The target is SSU rRNA (adenine(1518)-N(6)/adenine(1519)-N(6))-dimethyltransferase from Candidatus Karelsulcia muelleri.

Target sequence: MKYAKKLGQNFLIDNNIAKKIVNALYYKKNKKSLNVLEVGAGNGILTKYLLKSKLLLIELDTLYVNILRAKFPSLKERIINLDIIKFNPLHFNLTNFILLGNFPYSVSSQILFYLLKYKEFITECVGMFPKKVADRIVNKKKRKKNISVLTILIKTYFQTKYLFTVSNSVFSPQPKIKSSVIKITRKKNISINYIILKKIVKTAFSQRRKQIKNSLNKILFDNEFISNPIFNKRVEQLSIVDFTNISRKVIKFE

Starting nanobody, numbered sequentially along the chain: EVQLVESGGGVVQPGRSLRLSCAASGFTFDYYDDHWVRQAPGKGLEWIGNIDDGGTTKYNPSLKSLVTISRDDSTNTLYLQMNSLRAEDTAIYYCARDGGYTDSDGNAHIEDSWGKGTLVTVSS

Predicted structure:
Amino acid sequence: MKYAKKLGQNFLIDNNIAKKIVNALYYKKNKKSLNVLEVGAGNGILTKYLLKSKLLLIELDTLYVNILRAKFPSLKERIINLDIIKFNPLHFNLTNFILLGNFPYSVSSQILFYLLKYKEFITECVGMFPKKVADRIVNKKKRKKNISVLTILIKTYFQTKYLFTVSNSVFSPQPKIKSSVIKITRKKNISINYIILKKIVKTAFSQRRKQIKNSLNKILFDNEFISNPIFNKRVEQLSIVDFTNISRKVIKFE
Amino acid sequence: EVQLVESGGGVVQPGRSLRLSCAASGFTFDYYDDHWVRQAPGKGLEWIGNIDDGGTTKYNPSLKSLVTISRDDSTNTLYLQMNSLRAEDTAIYYCARDGGYTDSDGNAHIEDSWGKGTLVTVSS
Repeated sequence: MKYAKKLGQNFLIDNNIAKKIVNALYYKKNKKSLNVLEVGAGNGILTKYLLKSKLLLIELDTLYVNILRAKFPSLKERIINLDIIKFNPLHFNLTNFILLGNFPYSVSSQILFYLLKYKEFITECVGMFPKKVADRIVNKKKRKKNISVLTILIKTYFQTKYLFTVSNSVFSPQPKIKSSVIKITRKKNISINYIILKKIVKTAFSQRRKQIKNSLNKILFDNEFISNPIFNKRVEQLSIVDFTNISRKVIKFE
Repeated sequence: EVQLVESGGGVVQPGRSLRLSCAASGFTFDYYDDHWVRQAPGKGLEWIGNIDDGGTTKYNPSLKSLVTISRDDSTNTLYLQMNSLRAEDTAIYYCARDGGYTDSDGNAHIEDSWGKGTLVTVSS
């Protein structure tokens, strides 16, 4: 199962970049009150700047779990040898926390799945992603090729922001591609059911060349609402607000 | 491909209890959640709650005291227990499984599957 996830075995070695990443965390509360879940801690370069927080580490690799326990004996059982997708925060009474880490290609989609699964508990994520992945998530220039089911779902529940790009030279071994640090912050006042939204977005994308009125033709909406001009658009032309409005107006699936 | 079939609907008197079933088959997800959603006549879809692949439940706060979601993993069957039924609980009840997987090429896929629904009528 982990074979496809071996890419991105590049470790951050620059302490100034590590400090910059940690300092990007939301400071509404002081660091001592922050619940932080660090994923893929590796040899602990971010970890050493997080010790004043309420910290849990998730590391899949037993070798690095042993290294981390030797480096940070005060953390003890707070260093958890587990795949992030299998980590249930409720089992650790973790209901309001910040996600942080270095996320190579092999982990990137699992982090996004995790954010969606536990969006009610995760207030923000500060993560280092491959630049191409970061560009897709933030989609600053609103490029249609970067619009997907996953990115629409993420951007429905989270605000996304570029923080900075990281030089290849701050990793060992040095990767061929650059990385970017982005911030993903939970939006407030989202009162849409995820499963309903997901069905709408997936259905529209399954027929992305068609106008919405045709791609969603087996979903019943109020007759007045189907006159809305958004039904003449294609899926890539819809805003996040358009999707949430459509989802709230679903009467029946069929 | 996941297939979901609801059963247990029918006519029931107010104040009574009813248990709905949803048989699931064909799933290949890395992770998933099972949901119950209902639709009363003339109204929009209302999410009832879910149970994740590890057994943790979440409920719509307005329905939390009236319903219980469970799953028997040995039979791949999802259940919705409804108590103290009222006329406003008359609806088509759907089960759905959503989740994600990463294919052999490392590409992420988000998938869902919905049953066709079962009608519950609370006659008063």

Nothing here has been measured; all structures and effects on binding are computed predictions.

The first step is Lys58Gln in the binder's CDR2, and with it the binder is expected to bind about as tightly as before. Lys58 forms a salt bridge with the target's Glu120, whereas glutamine only grazes that residue and its neighbor Phe121. The charge pair therefore seems to contribute little. The starting sequence remains the working design.

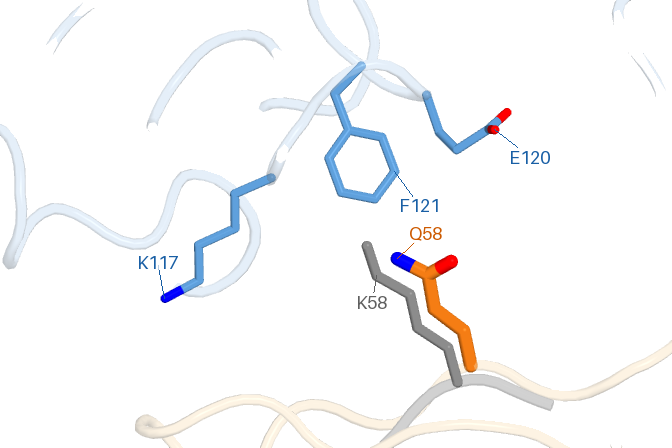
Lys58Gln is shown with the old side chain in gray, the new one in orange, and target residues Lys117, Glu120 and Phe121 in blue. Here and below, any dashes link polar atoms that lie close in one sampled model; only those that persist from model to model count as bonds in the text.

The next change is Asp112Thr in CDR3, and the computed verdict is strongly stabilizing for binding. Aspartate lies against the target's Lys202 without forming a salt bridge, while threonine rests on Lys198. Elsewhere, binder Asp33 takes over from Asp53 in pairing with target Lys117, and the backbone of binder Asp30 gains a hydrogen bond to target Lys86. Binder Gly99 loses its backbone bond to Lys198, and Ala108 leaves the target's Phe113. The benefit may come from this wider resettling as much as from threonine's own contact. Thr112 joins the working design.

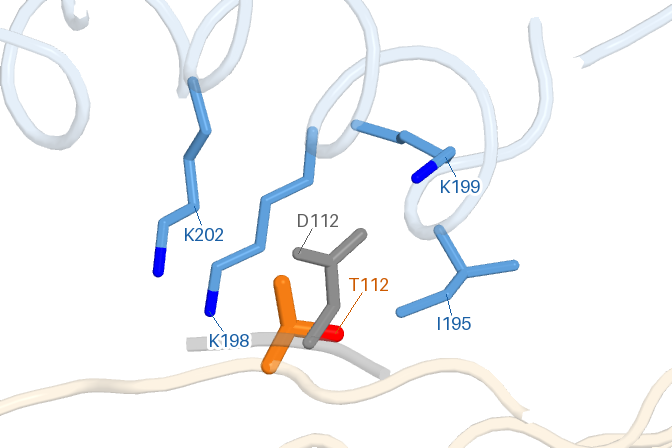
Asp112Thr is shown with target residues Ile195, Lys198, Lys199 and Lys202.

The predicted interface for Asp52Asn, in CDR2, is far worse than that of the working design. Aspartate makes only glancing contact with the target's Asn88, Lys117 and Tyr118, and asparagine no longer reaches Lys117. The binder also loses the Asp30 backbone bond and the Thr112 packing. Since the two side chains are nearly the same shape, the negative charge near Lys117 probably matters even without a direct salt bridge. Asp52 stays.

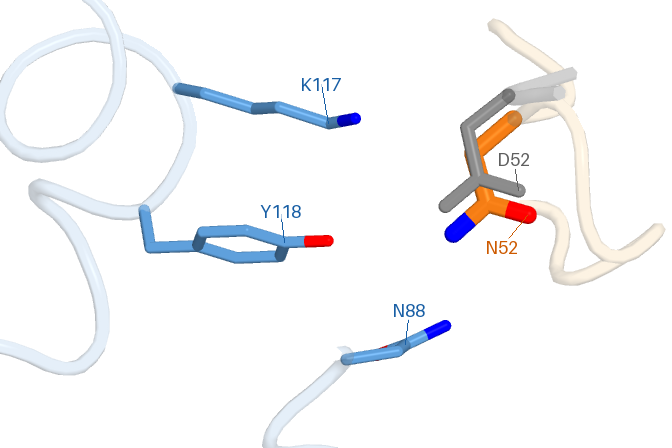
Asp52Asn appears beside the target's Asn88, Lys117 and Tyr118.

Should Asp98Tyr be adopted in CDR3, the target is predicted to be held much more weakly. Asp98 sits against the target's Phe113, Ile195 and Lys198 and forms a salt bridge with that lysine. The tyrosine variant cannot be placed reliably on the target, so its contacts are unknown. Lost charge, crowding by the ring, or both could be responsible, and the change is dropped.

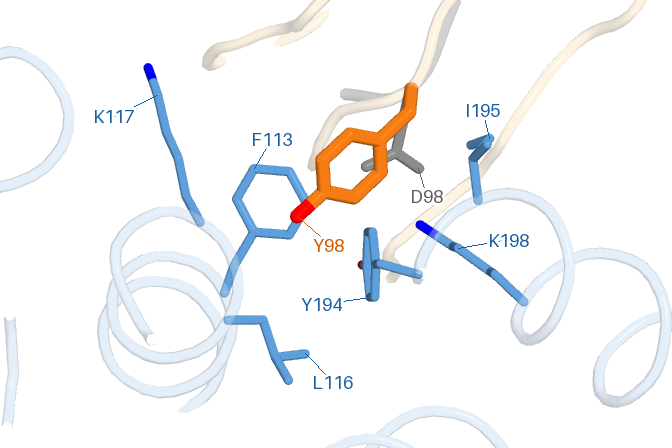
Asp98Tyr is laid onto the earlier design's pose, among target residues including Phe113, Tyr194, Ile195 and Lys198.

For modelled binding to the target, His35Trp at the end of CDR1 is very harmful. Histidine lies against Ile195 on a target helix, and with tryptophan no dependable binding arrangement emerges. A larger ring might seem a natural partner for isoleucine, but there may be no room for it here. His35 is kept.

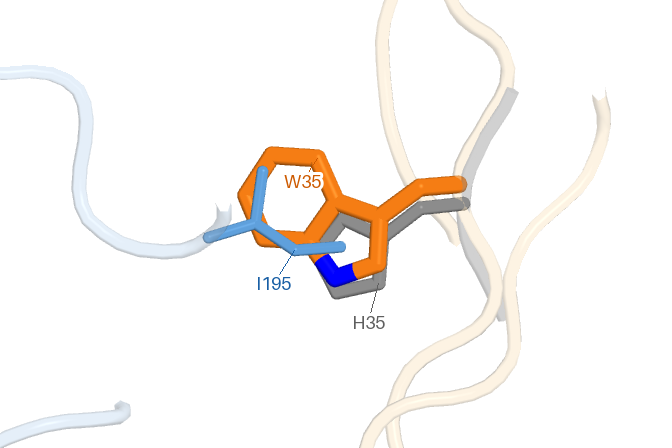
His35Trp is shown next to the target's Ile195.

With Gly99Trp in CDR3, predicted affinity is much lower than that of the working design. Glycine merely brushes the target's Phe113, and tryptophan, for all its size, merely brushes Lys198. The binder shifts: its Asp53 pairs with target Lys117, its Ala96 meets target Ile195, and its Thr102 bonds to target Ser109. In exchange it gives up the hold of Asp33 on Lys117 and the Asp30 backbone bond. The added bulk appears to push the binder into a poorer position, so Gly99 stays.

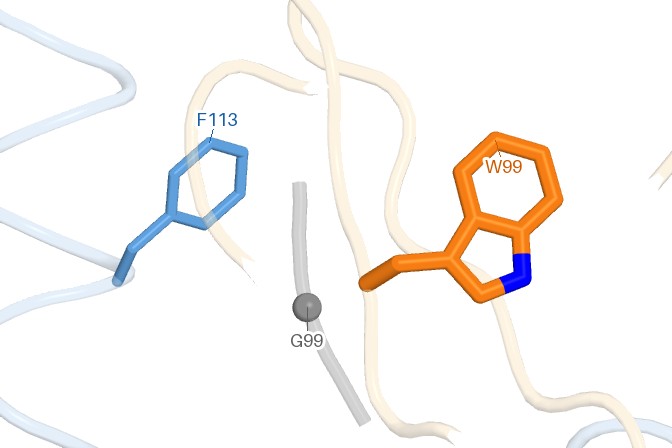
Gly99Trp is shown with the target's Phe113.

With Asp53Ser in CDR2, the binder is expected to bind far less tightly. In the working design Asp53 forms a salt bridge with the target's Lys86, which a short, neutral serine cannot reproduce. The variant's placement is too uncertain to interpret, but the missing charge pair is a plausible cause. The aspartate is retained.

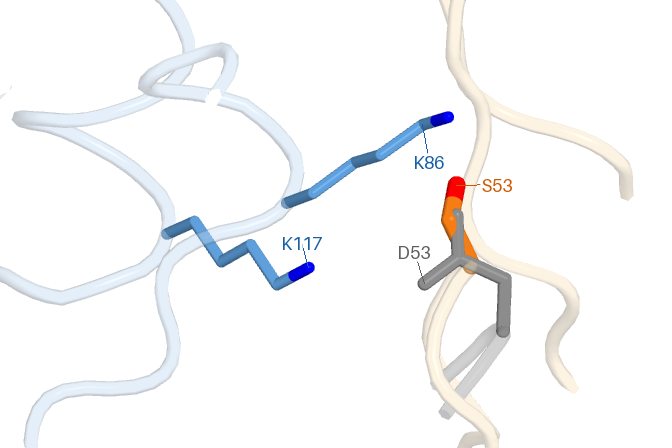
Asp53Ser appears with target residues Lys86 and Lys117.

For Thr56Leu, also in CDR2, the computed verdict is strongly destabilizing for binding. Threonine makes a hydrogen bond to the target's Asn88, and leucine trades this for nonpolar contact with Leu90. Binder Asp53 gains a salt bridge to target Lys117, while binder Asp33 stops packing against that lysine. The new contacts apparently do not make up for those lost, and Thr56 stays.

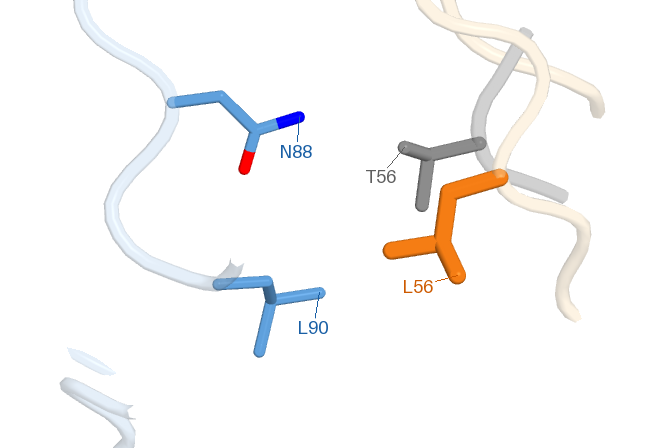
Thr56Leu is shown beside the target's Asn88 and Leu90.

The modelled interface for Asp33Gln, in CDR1, is much poorer than that of the working design. Both side chains lie against the target's Lys117, but only aspartate forms a salt bridge with it. Farther away, binder Glu111 loses its salt bridge to target Lys202, and binder Thr112 comes off target Lys198. Touching Lys117 seems to be no substitute for balancing its charge. The change is not kept.

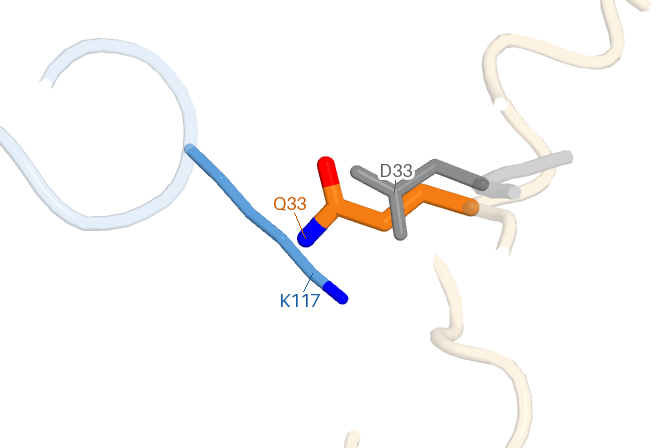
Asp33Gln is shown with the target's Lys117.

Should Tyr31Lys be adopted in CDR1, the expected hold on the target is far weaker. The tyrosine ring rests on a hydrophobic patch formed by the target's Ile85 and Phe113, and the lysine variant finds no trustworthy pose. The change removes that ring and brings a positive charge near the target's Lys86 and Lys117, either of which could be costly. The working design is unchanged.

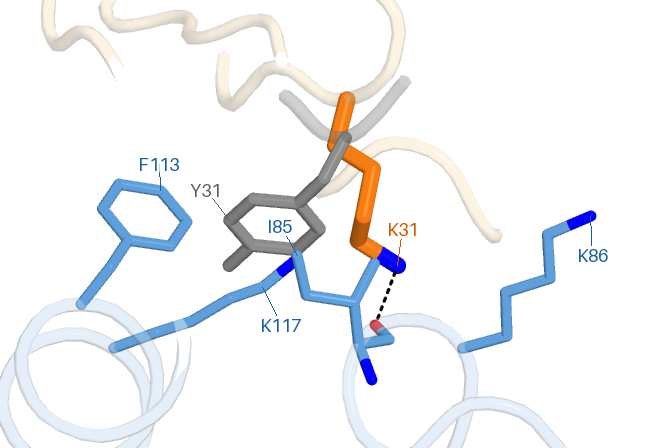
Tyr31Lys appears among target residues Ile85, Lys86, Phe113 and Lys117.

Back in CDR3, Asp98Thr is predicted to be very harmful to binding. As with tyrosine, the variant has no reliable placement to compare with aspartate's packing and its salt bridge to target Lys198. Threonine is small, so bulk alone is unlikely to explain both results. What the two replacements share is the loss of negative charge, which suggests that the salt bridge is important. Asp98 stays.

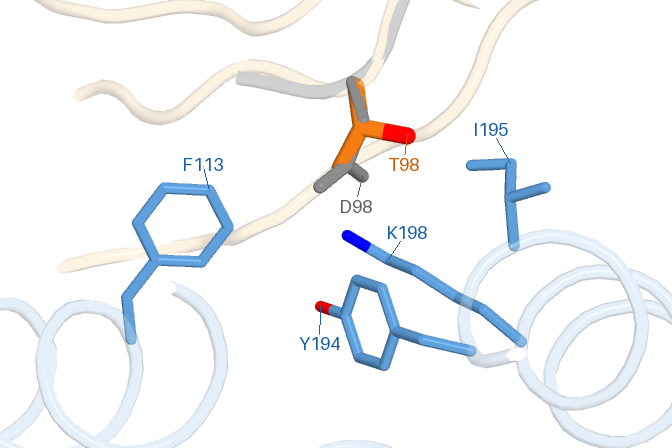
Asp98Thr is laid onto the earlier design's pose, with target residues Phe113, Tyr194, Ile195 and Lys198.

The Tyr31Phe variant, in CDR1, has a higher predicted affinity than the working design. Phenylalanine keeps the ring against the target's Ile85 and Phe113 and sheds only the hydroxyl. Binder Asp98 gains a hydrogen bond to target Tyr194, while the binder's Glu111 salt bridge and Thr112 packing are lost, so neither of those seems essential. A wholly nonpolar ring probably suits this patch better, although the new bond may also help. Phe31 is carried forward.

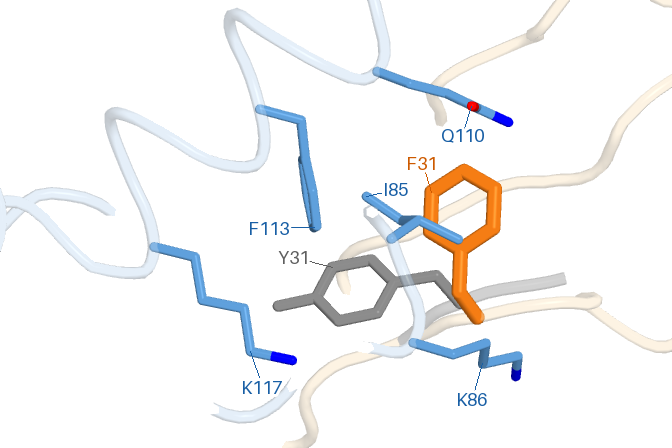
Tyr31Phe is shown with target residues Ile85, Lys86, Gln110, Phe113 and Lys117.

With Ala108Ser in CDR3, the binder is expected to bind more tightly. Alanine simply rests against the target's Gln110. Serine keeps that contact and adds hydrogen bonds to Gln110 and to the backbone of target Ser106. The likely explanation is local: a small hydroxyl finds polar partners already within reach, without disturbing the other contacts. Ser108 joins the working design.

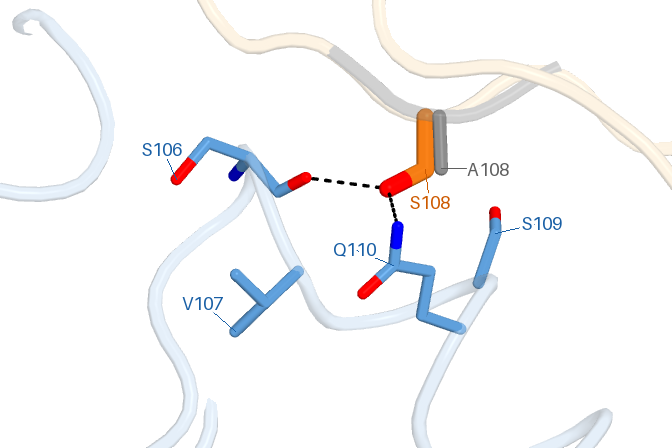
Ala108Ser appears beside the target's Ser106, Val107, Ser109 and Gln110.

The next step is Phe31Glu, and the computed verdict is strongly destabilizing for binding. Phenylalanine now lies against the target's Ile85, Gln110 and Phe113, whereas the glutamate variant cannot be positioned with any certainty. The nearby target lysines might seem to invite an acid, but charges of both signs have now fared badly here. This points to a need for the ring's hydrophobic packing, and Phe31 stays.

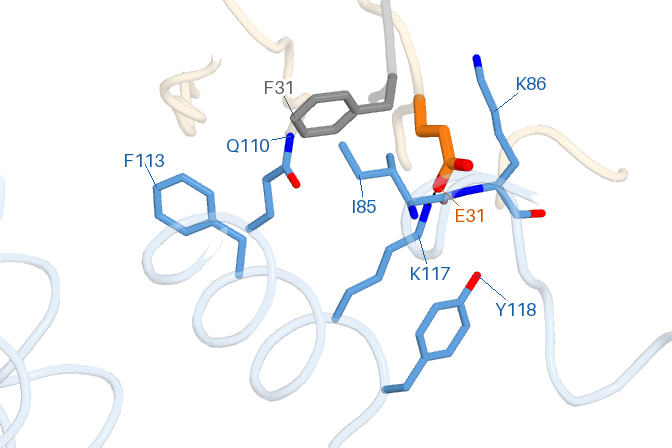
Phe31Glu is shown among target residues including Ile85, Lys86, Gln110, Phe113 and Lys117.

Asp33Gln is tried on the updated working design, and its predicted interface is again far worse. Glutamine still lies along the target's Lys117 without the salt bridge. Binder Asp52, which by now packs against and pairs with that lysine too, loses both contacts, while binder Asp53 gains a salt bridge to it. The same outcome in two backgrounds strengthens the case for a negative charge at position 33, and the aspartate is kept.

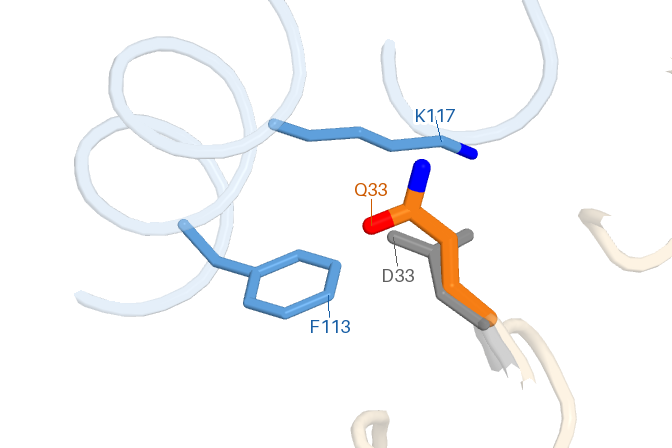
Asp33Gln appears next to target residue Lys117.

Should Asp52Asn be adopted in the present working design, the target is predicted to be held more weakly. Aspartate's packing and salt bridge with target Lys117 give way to faint contact with Asn88, Lys117 and Tyr118. In the binder's framework, Gln39 gains hydrogen bonds to the target backbone at Val250 and Lys252. The penalty is clear, though milder than before, and again suggests that Lys117 favors a charged neighbor. Asp52 stays.

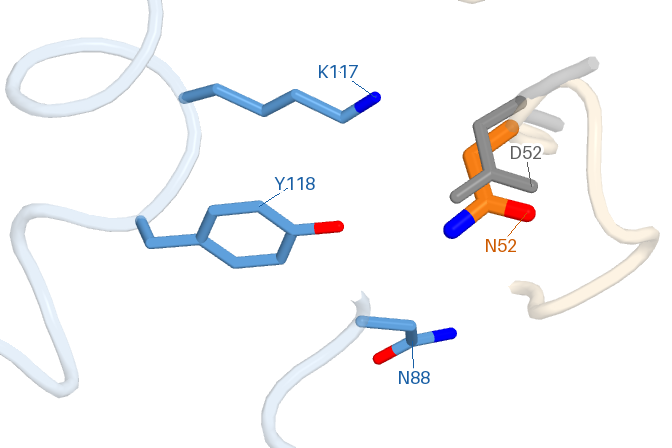
Asp52Asn is shown with target residues Asn88, Lys117 and Tyr118.

For modelled binding, Thr102Trp in CDR3 is very harmful. Threonine makes a hydrogen bond to the target's Gln110, while tryptophan leans on the target's Tyr3 and Gln110 without that bond. Packing is also lost between binder Phe31 and target Gln110, binder Ile92 and target Lys252, and binder Asp98 and target Phe113. The large ring seems to gain its contacts at the expense of the wider fit, so Thr102 is retained.

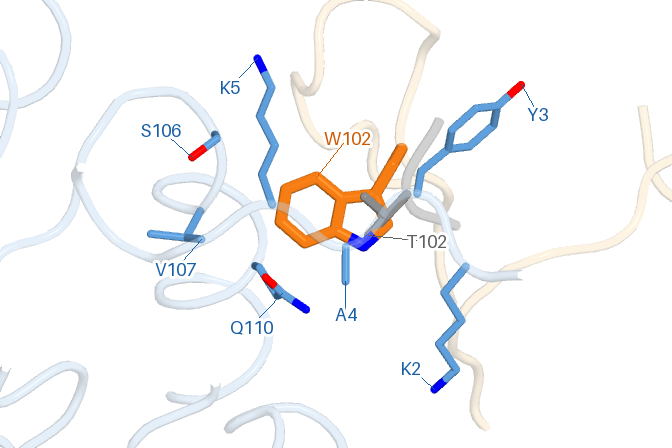
Thr102Trp appears among target residues including Lys2, Tyr3, Ser106 and Gln110.

The best design overall is Tyr31Phe/Ala108Ser/Asp112Thr. It is predicted to bind far better than the starting nanobody, and its interface is modelled with confidence.

Final sequence: EVQLVESGGGVVQPGRSLRLSCAASGFTFDFYDDHWVRQAPGKGLEWIGNIDDGGTTKYNPSLKSLVTISRDDSTNTLYLQMNSLRAEDTAIYYCARDGGYTDSDGNSHIETSWGKGTLVTVSS

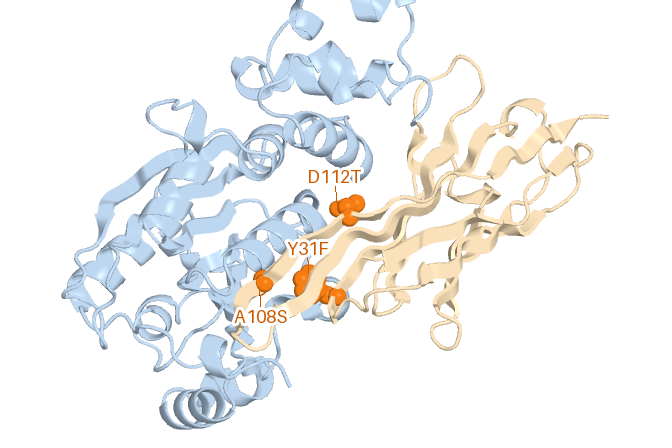
The whole final complex is shown with the target in pale blue, the binder in pale orange, and the side chains that differ from the start as orange spheres.

The predictions favor a binder that meets this target's lysines with well-placed acids: Asp33 and Asp52 for target Lys117, Asp53 for target Lys86, and Asp98 for target Lys198. Every neutral replacement tried at these positions lowers predicted binding. An acid does not help everywhere, however. The largest gain comes from replacing the binder's Asp112 with threonine, which hydrogen bonds to Lys198 in the final design. The salt bridge from binder Lys58 to target Glu120 appears dispensable.

At binder position 31 the predictions favor an aromatic ring against the target's Ile85 and Phe113, with phenylalanine ahead of tyrosine. They also favor small hydroxyl side chains where a polar partner is close: Ser108 and Thr102 at target Gln110, and Thr56 at target Asn88. The binder's framework residues Val37, Leu45, Tyr94 and Trp114 cover a hydrophobic surface that includes the target's Ile195, Ile196 and Phe253, though no step tests them.

The predictions argue against neutralizing the paired aspartates, placing a charge at position 31, and adding bulk in the form of tryptophan at 35, 99 or 102 or leucine at 56. They favor changes that keep a side chain close to its original size while matching its polarity to the surface it faces.